Student: The target is bacterial translation initiation factor IF-3: MVVRRGTRQERVRLNAWIRAREVRLIDKDGKQVGIVKIEEALRRAREDFLDLVEIVPDSKPPVCRIIDYNKYKYEQKRRAKEARKKQKDVQQKEIRLSPVISDHDYNFKKNHIENFLKDGNRVKVTIKFKGRQIIHPEKGRQVLEKLTQDLSSVGTVEGNSRWQGKWLQVFFKPI
The starting design is a 64-residue minibinder: SDDDDDDDIRAMIALRAGVMAMYEEDERERRRRGESARPPGAILSEEEYENFKREIEELRRRLQ

In silico complex, binder last:
């Protein structure tokens, strides 16, 4: 048996590995069946082509549930992966600017970026070029350079700026 | 493997949380009916429930 990281429980017991003579059974629909003999619990699981899983081994009698255990593990792993992805997206903010942004709008957007960085968020800054503005890409770079300088006390640029179509993008991370 | 252990831990947290939810629902229904004593078929004792909460938190720490 492989040594587990600090857990006393070596393995989840399924089916024939369950040692109790009686179990408190929860059926495949999540309903409490009550206390049944292990043979009856196994019979019910087999009839539905599912597993009998010992959930609470230390209770008297142990609590067991009828489920497809491998499928259940896969679903829980997938949910955890999706939750990490969502949390990463929530910790990242996006602000869009024009390459010909006015001083007033620039300061308004800069203050929002500053506040996001102070709160510990990464900020995706996008310079969105419209129509003929793309002819002068240097104007977008100038806005980004000004932001980098103005925000230096609260954040730094992460990597290099990059183009995505007519959009010039950079990420800022908090200091 | 370490991946299989984490998969088992994650699944067990979720399954045990389901048992805790059953206990909590049984408690709400008992109070609604005005019963003071737990029925003999209660899924967990109060002591088991409290120990269970602590065990789940330990399992969560091990996944980090």
């Amino acid at each position: 048996m492989v040594v587990r990281r600090g857990t006393r429980q070596e393995r989840v017991r399924l089916n024939a590995w369950i040692r109790a003579r009686e179990v408190r059974l929860i059926d495949k629909d999540g309903k409490q069946v009550g206390i049944v003999k292990i043979e009856e619990a196994l019979r019910r699981a087999r009839e539905d082509f599912l597993d009998l899983v010992e959930i609470v081994p230390d209770s008297k009698p142990p609590v067991c549930r009828i489920i497809d255990y491998n499928k259940y593990k896969y679903e829980q792993k997938r949910r955890a992966k999706e939750a990490r992805k969502k949390q990463k997206d929530v910790q990242q903010k996006e602000i869009r600017l024009s390459p010909v942004i006015s001083d007033h709008d620039y300061n308004f957007k800069k203050n929002h970026i500053e506040n996001f960085l102070k709160d510990g968020n990464r900020v995706k800054v996008t310079i969105k070029f419209k129509g003929r503005q793309i002819i002068h890409p240097e104007k977008g770079r100038q806005v980004l350079e000004k932001l980098t300088q103005d925000l230096s006390s609260v954040g730094t640029v992460e990597g290099n700026s990059r183009w995505q179509g007519k959009w010039l993008q950079v990420f800022f991370k908090p200091i | 493997s370490d991946d299989d252990d984490d998969d088992d831990i994650r699944a067990m947290i979720a399954l045990r949380a389901g048992v805790m939810a059953m206990y909590e629902e049984d408690e709400r229904e008992r109070r609604r009916r005005g019963e003071s004593a737990r029925p003999p078929g209660a899924i967990l004792s109060e002591e088991e429930y409290e120990n269970f909460k602590r065990e789940i938190e330990e399992l969560r720490r091990r996944l980090q």
How does it sit on the target?

Tutor: All the structures and binding effects here are computed, not measured. The binder's first helix lays Ala11, Met12, Ala14, Leu15 and Val19 across a patch that includes target Ile55, Val56, Tyr69 and Tyr72. Binder Asp7 and Asp8 pair with target Lys77 and Lys73, respectively. A loop runs past target Arg24, and the second helix meets target Val56 and Ser59.

Student: Binder Met12 rests against target Val12 and Ile55. What does Met12Asn do?

Tutor: It is predicted to bind far worse, with no reliable placement on the target. A short, polar side chain probably cannot cover those hydrophobic residues. The start remains our reference, the best design so far.

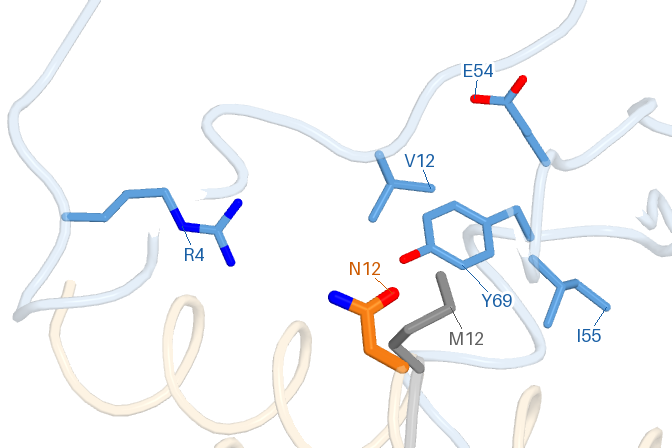
Met12Asn overlaid on the earlier pose, with the old side chain gray, the new one orange, and target residues including Val12, Ile55 and Tyr69 blue. The close-ups each come from a single predicted structure, whose polar contacts are dashed; the text counts only contacts that most of the models share.

Student: In the loop, Ala42 hydrogen-bonds to target Arg24 through its backbone. What about Ala42Ser?

Tutor: Predicted binding is about the same, so the reference stays. Serine keeps the bond, as one might expect of a backbone contact.

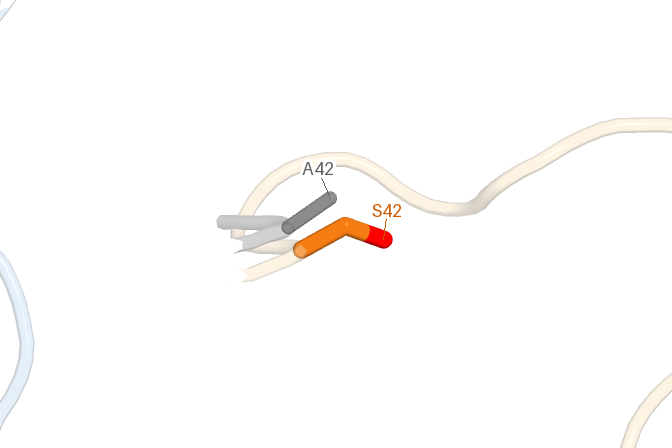
Ala42Ser, with no target residue near enough to draw.

Student: Gly18, in the first helix, has no steady partner on the target. How does Gly18Met fare?

Tutor: It is predicted to strengthen binding and becomes the reference. Met18 lies against target Arg65, although binder Met22 loses touch with target Gln32. Methionine may fill an empty space, and it also favors a helix more than glycine does.

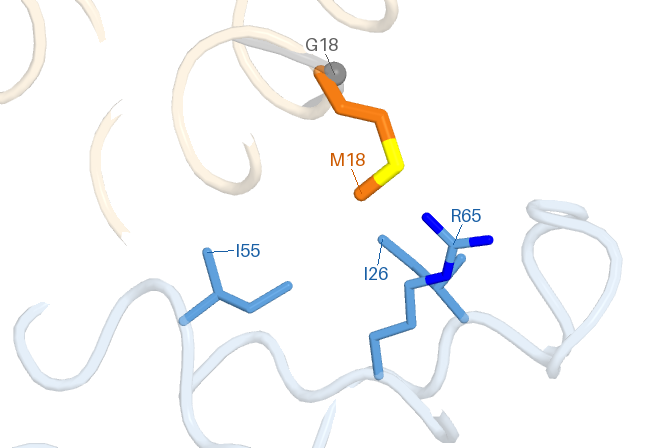
Gly18Met with target Ile26, Ile55 and Arg65.

Student: In the second helix, Glu48 touches target Ser59 and hydrogen-bonds to the backbone of target Lys60, while Leu59 has no lasting contact. What about Glu48Asn+Leu59Met?

Tutor: This candidate roughly matches the reference in silico and is not kept. Asn48 only grazes target Ser59, Met59 finds no partner, and binder Met22 regains target Gln32. The mutations could each be neutral, or they could cancel out.

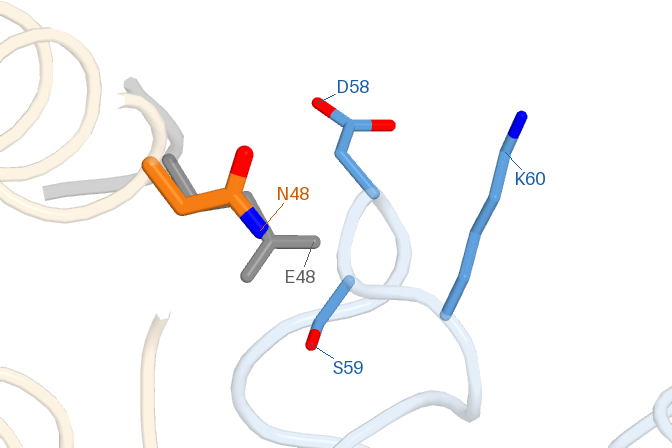
Glu48Asn with target Asp58, Ser59 and Lys60.

Student: Ile9, in the first helix, makes no regular contact with the target. And Ile9Glu?

Tutor: It is expected to be a weaker binder. Glu9 makes none either, so contacts do not explain it. Another negative charge beside a run of aspartates might unsettle the helix.

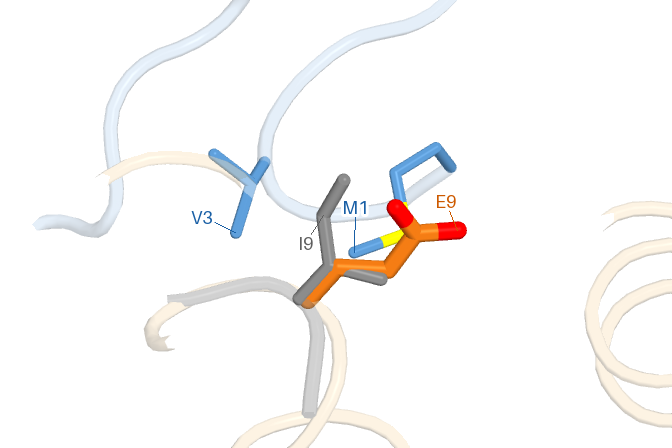
Ile9Glu with target Met1 and Val3.

Student: Leu15 nestles among target Ile55, Ile67 and Tyr72. What happens with Leu15Phe?

Tutor: The mutation is predicted to be very harmful, and no convincing bound arrangement emerges. Phenylalanine is still hydrophobic, but its rigid ring is probably too large for this site.

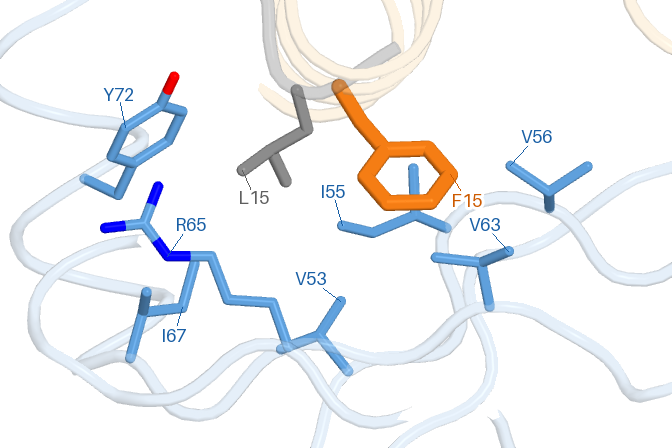
Leu15Phe overlaid on the earlier pose, with target residues including Ile55, Ile67 and Tyr72.

Student: Asp8 touches target Val12, hydrogen-bonds to Tyr69 and forms a salt bridge with Lys73. Binder Ala42 has its backbone bond to target Arg24. What does Asp8Gln+Ala42Glu do?

Tutor: It underperforms in silico, and the binder shifts. Gln8 now meets target Arg11 and bonds to the backbone of target Val12, while Glu42 hardly reaches target Arg24. The first helix gains contacts elsewhere, but its Arg10 leaves target Gln76 and Lys77. Losing the salt bridge may matter, though neither mutation is isolated.

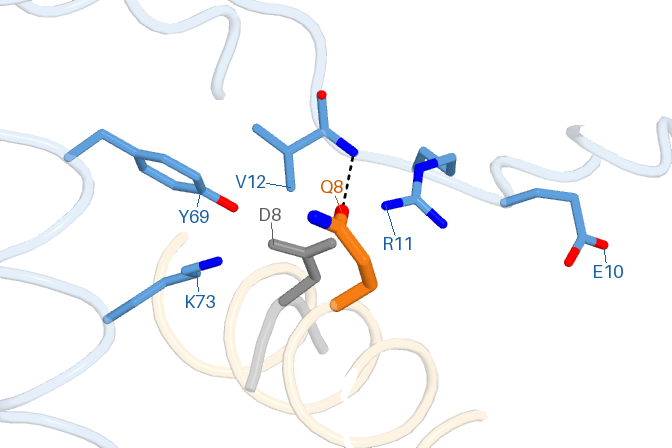
Asp8Gln with target residues including Arg11, Val12, Tyr69 and Lys73.

Student: Neither Asp26, in the first helix, nor Leu59 steadily touches the target in the reference. What about Asp26Glu+Leu59Met?

Tutor: The pair is predicted to bind better, and both join Gly18Met in the reference. Glu26 brushes target Gln32, and Met59 still has no partner. Binder Gly41 gains a backbone bond to target Gln32, and binder Asp7 settles against target Lys77. Small adjustments across the interface may be responsible, but neither mutation can take the credit alone.

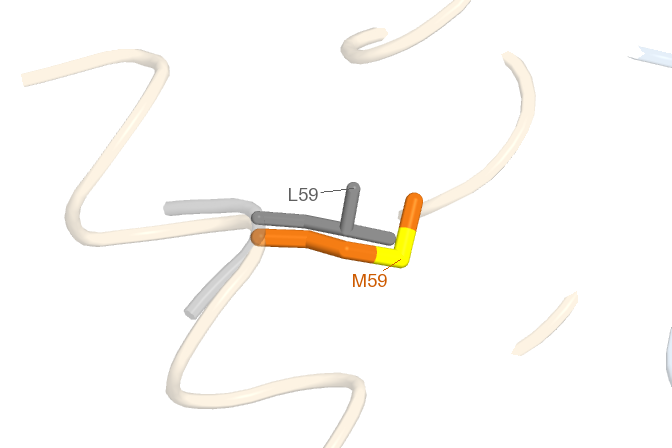
Leu59Met, with no target residue near enough to draw.

Student: Glu48 still contacts target Ser59 and the Lys60 backbone. What does Glu48Asn do by itself?

Tutor: Here it is predicted to weaken binding. The shorter Asn48 only skims target Asp58 and Ser59. Binder Glu26 gains a bond to target Gln32 as binder Gly41 loses its own, and binder Leu44 meets target Val56. With such mixed changes, the cause is unclear.

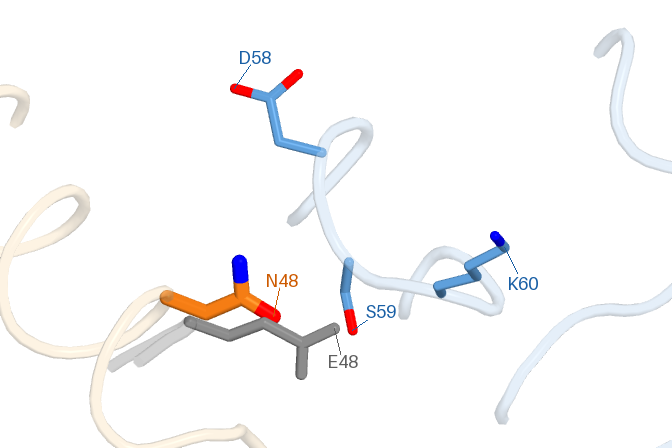
Glu48Asn beside target Asp58, Ser59 and Lys60.

Student: Back at Asp8, with its target partners Val12, Tyr69 and Lys73, how does Asp8Leu fare?

Tutor: It is expected to be a much weaker binder, without a dependable pose. Leucine is similar in size but offers neither a charge nor a side-chain hydrogen bond, which suggests that those polar contacts matter.

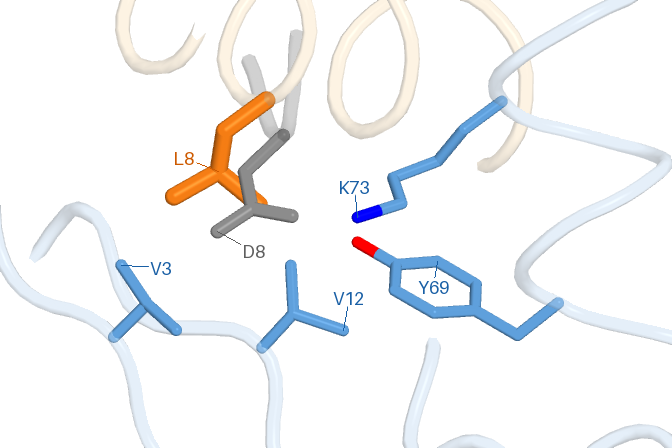
Asp8Leu with target Val3, Val12, Tyr69 and Lys73.

Student: Arg10 lies along target Gln76 and Lys77, and the backbone of binder Gly41 bonds to target Arg24 and Gln32. What about Arg10Lys+Gly41Tyr?

Tutor: This candidate is predicted to bind worse. Lys10 has no steady contact and Tyr41 keeps only the bond to target Gln32, although binder Arg62 reaches target Glu10. Either loss could contribute, and keeping the positive charge does not preserve arginine's contacts here.

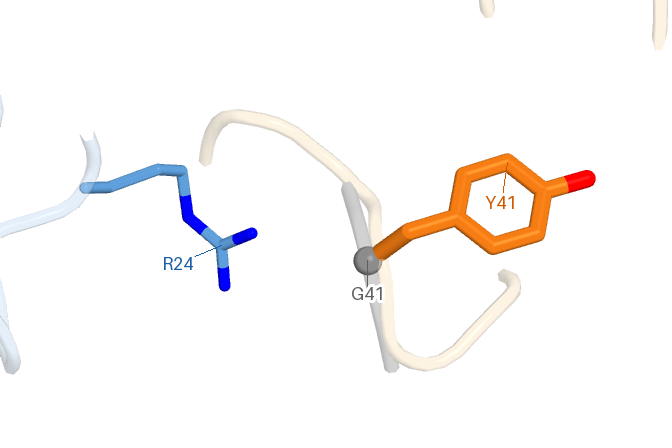
Gly41Tyr with target Arg24.

Student: Ala14 sits against target Tyr72 and Gln76. And Ala14Glu?

Tutor: It is predicted to be harmless, but brings no gain and is not kept. Glu14 touches the same residues, perhaps with its charge pointing toward solvent.

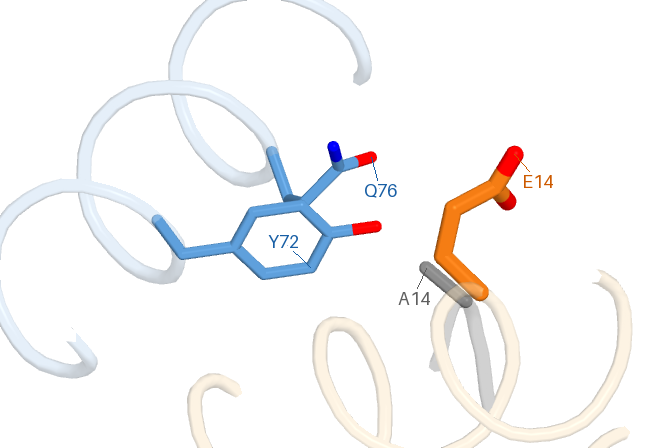
Ala14Glu with target Tyr72 and Gln76.

Student: One helical turn away, Ala11 meets target Tyr69, Tyr72 and Lys73. What does Ala11Leu do?

Tutor: It underperforms the reference in silico. Leu11 keeps those partners and adds target Gln76, but binder Asp8 loses target Val12, Tyr69 and Lys73. Binder Arg10 also comes near the like-charged target Arg84. The added bulk probably pries Asp8 away, costing more than the new contacts repay.

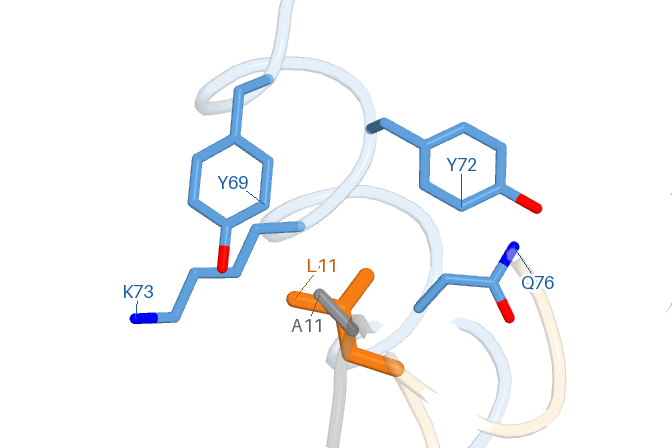
Ala11Leu with target Tyr69, Tyr72, Lys73 and Gln76.

Student: What about Gly41Asp, given that glycine's backbone bonds to target Arg24 and Gln32?

Tutor: Predicted binding hardly changes, and the reference stands. Asp41 keeps only the bond to target Arg24, so the other seems dispensable.

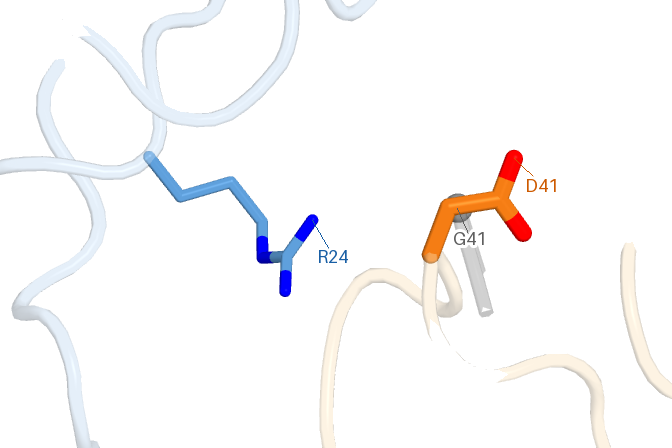
Gly41Asp with target Arg24.

Student: Asp5, early in the first helix, has no stable target contact. How does Asp5Asn fare?

Tutor: It is predicted to be neutral and is not carried forward. Asn5 has no partner either, so this charge probably matters little.

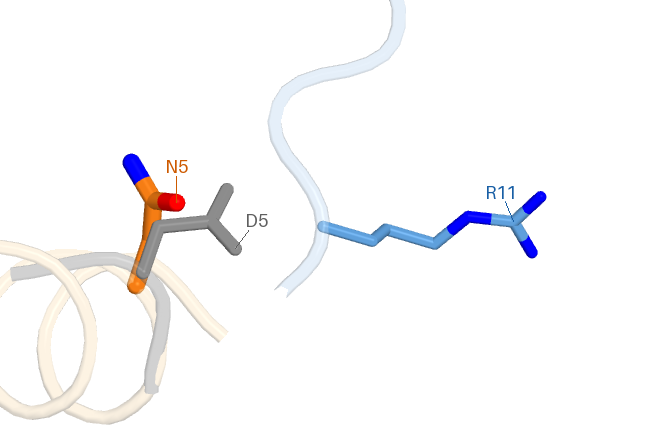
Asp5Asn with target Arg11.

Student: Ala11 faces target Tyr69, Tyr72 and Lys73, while the binder's loop residue Ile43 rests on target Arg24, Ile26, Gln32 and Val63. What about Ala11Trp+Ile43Gln?

Tutor: Together they are predicted to weaken binding greatly, leaving no trustworthy pose. Tryptophan may overcrowd a site where leucine already seems too big, and glutamine may spoil the loop's hydrophobic contact. Their shares cannot be separated.

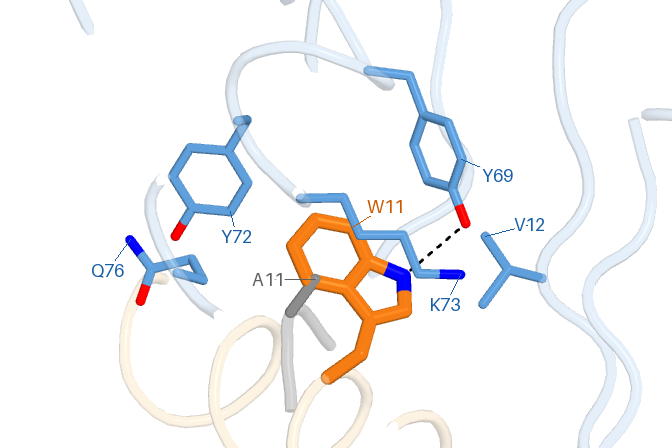
Ala11Trp with target residues including Tyr69, Tyr72 and Lys73.

Student: Met12 covers target Val12 and Ile55, and binder Leu15 now meets target Ile55, Tyr69 and Tyr72. What does Met12Leu+Leu15Ile do?

Tutor: The candidate is predicted to bind far worse. Ile15 keeps its partners, but Leu12 loses target Ile55, and binder Asp8, Arg10 and Ala11 each lose some packing. Both replacements are hydrophobic, so reach and branching probably matter, though either mutation could be responsible.

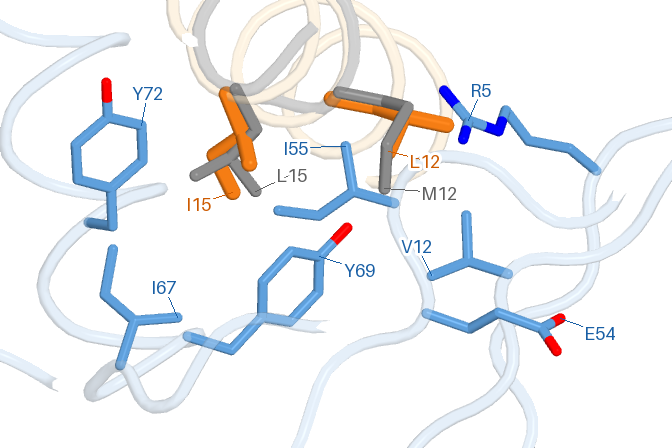
Met12Leu+Leu15Ile with target residues including Val12, Ile55, Tyr69 and Tyr72.

Student: Phe52, in the second helix, leans on target Val56. And Phe52Leu?

Tutor: It outperforms in silico and becomes the reference. Leu52 touches the same valine, while binder Gly41 loses its bond to target Gln32. The contacts do not explain the gain, though the smaller side chain may fit more easily.

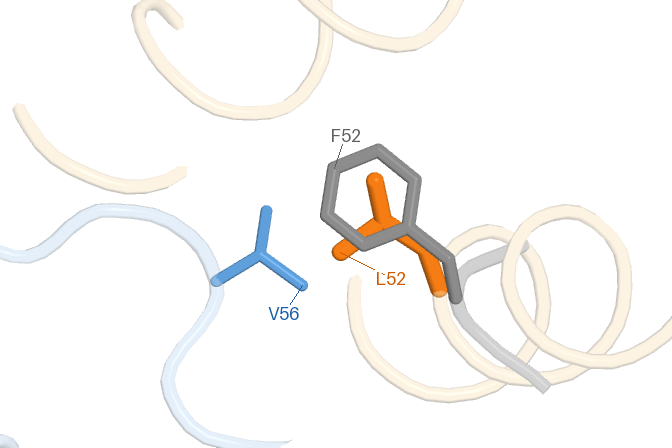
Phe52Leu with target Val56.

Student: Glu48 still reaches target Ser59 and the Lys60 backbone. What happens with Glu48Gly?

Tutor: It is predicted to bind about as well, so the reference stays. Gly48 has no steady contact, and binder Gly41 regains its bond to target Gln32. The glutamate's contacts thus seem dispensable, and their loss alone is unlikely to explain the Glu48Asn result.

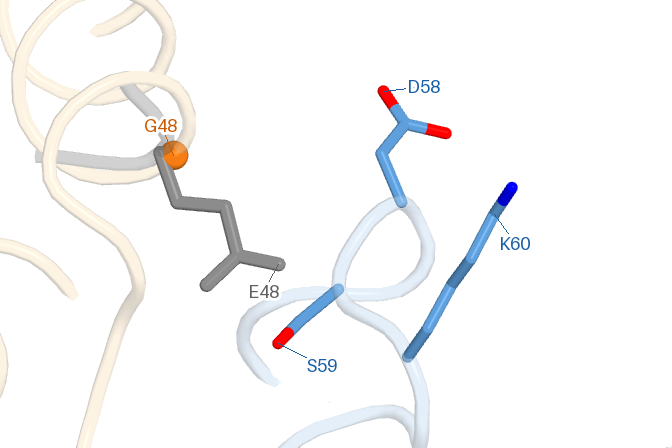
Glu48Gly with target Asp58, Ser59 and Lys60.

Student: Which design comes out best overall?

Tutor: The one carrying Gly18Met+Asp26Glu+Phe52Leu+Leu59Met. It is predicted to bind far better than the start, and its interface is modelled with confidence. Its sequence is: SDDDDDDDIRAMIALRAMVMAMYEEEERERRRRGESARPPGAILSEEEYENLKREIEEMRRRLQ

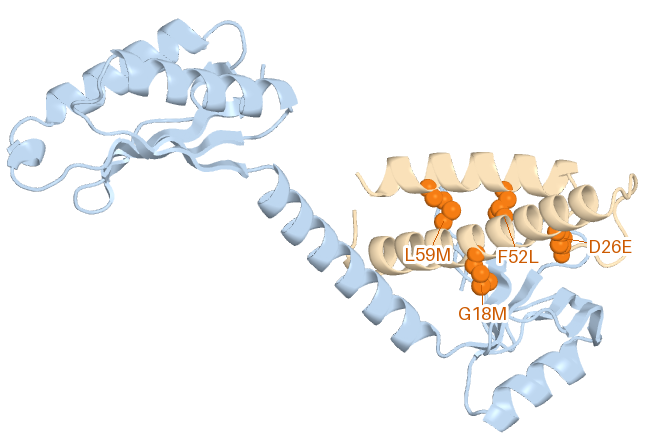
The whole final complex, with the target pale blue, the binder pale orange, and side chains that differ from the start as orange spheres.

Student: So what does this target want from a binder?

Tutor: The predictions favor a closely fitted first helix. That means aspartate at binder position 8 for target Tyr69 and Lys73, a small alanine at 11, and methionine at 12 with leucine at 15 over the hydrophobic patch around target Ile55. They also favor methionine at 18 against target Arg65, and leucine over phenylalanine at 52 against target Val56. Binder Glu26 and Met59 are supported only as a pair. Binder Arg10 and Ile43 seem worth keeping, though neither is changed alone, while positions 5, 14, 41, 42 and 48 each tolerate at least one replacement.

The predictions argue against bulk at binder positions 11 and 15, a short polar residue at 12, losing the aspartate at 8, glutamate at 9, and asparagine alone at 48. Even exchanging the residues at 12 and 15 together for similar hydrophobic ones is disfavored, so shape appears to count as much as hydrophobicity.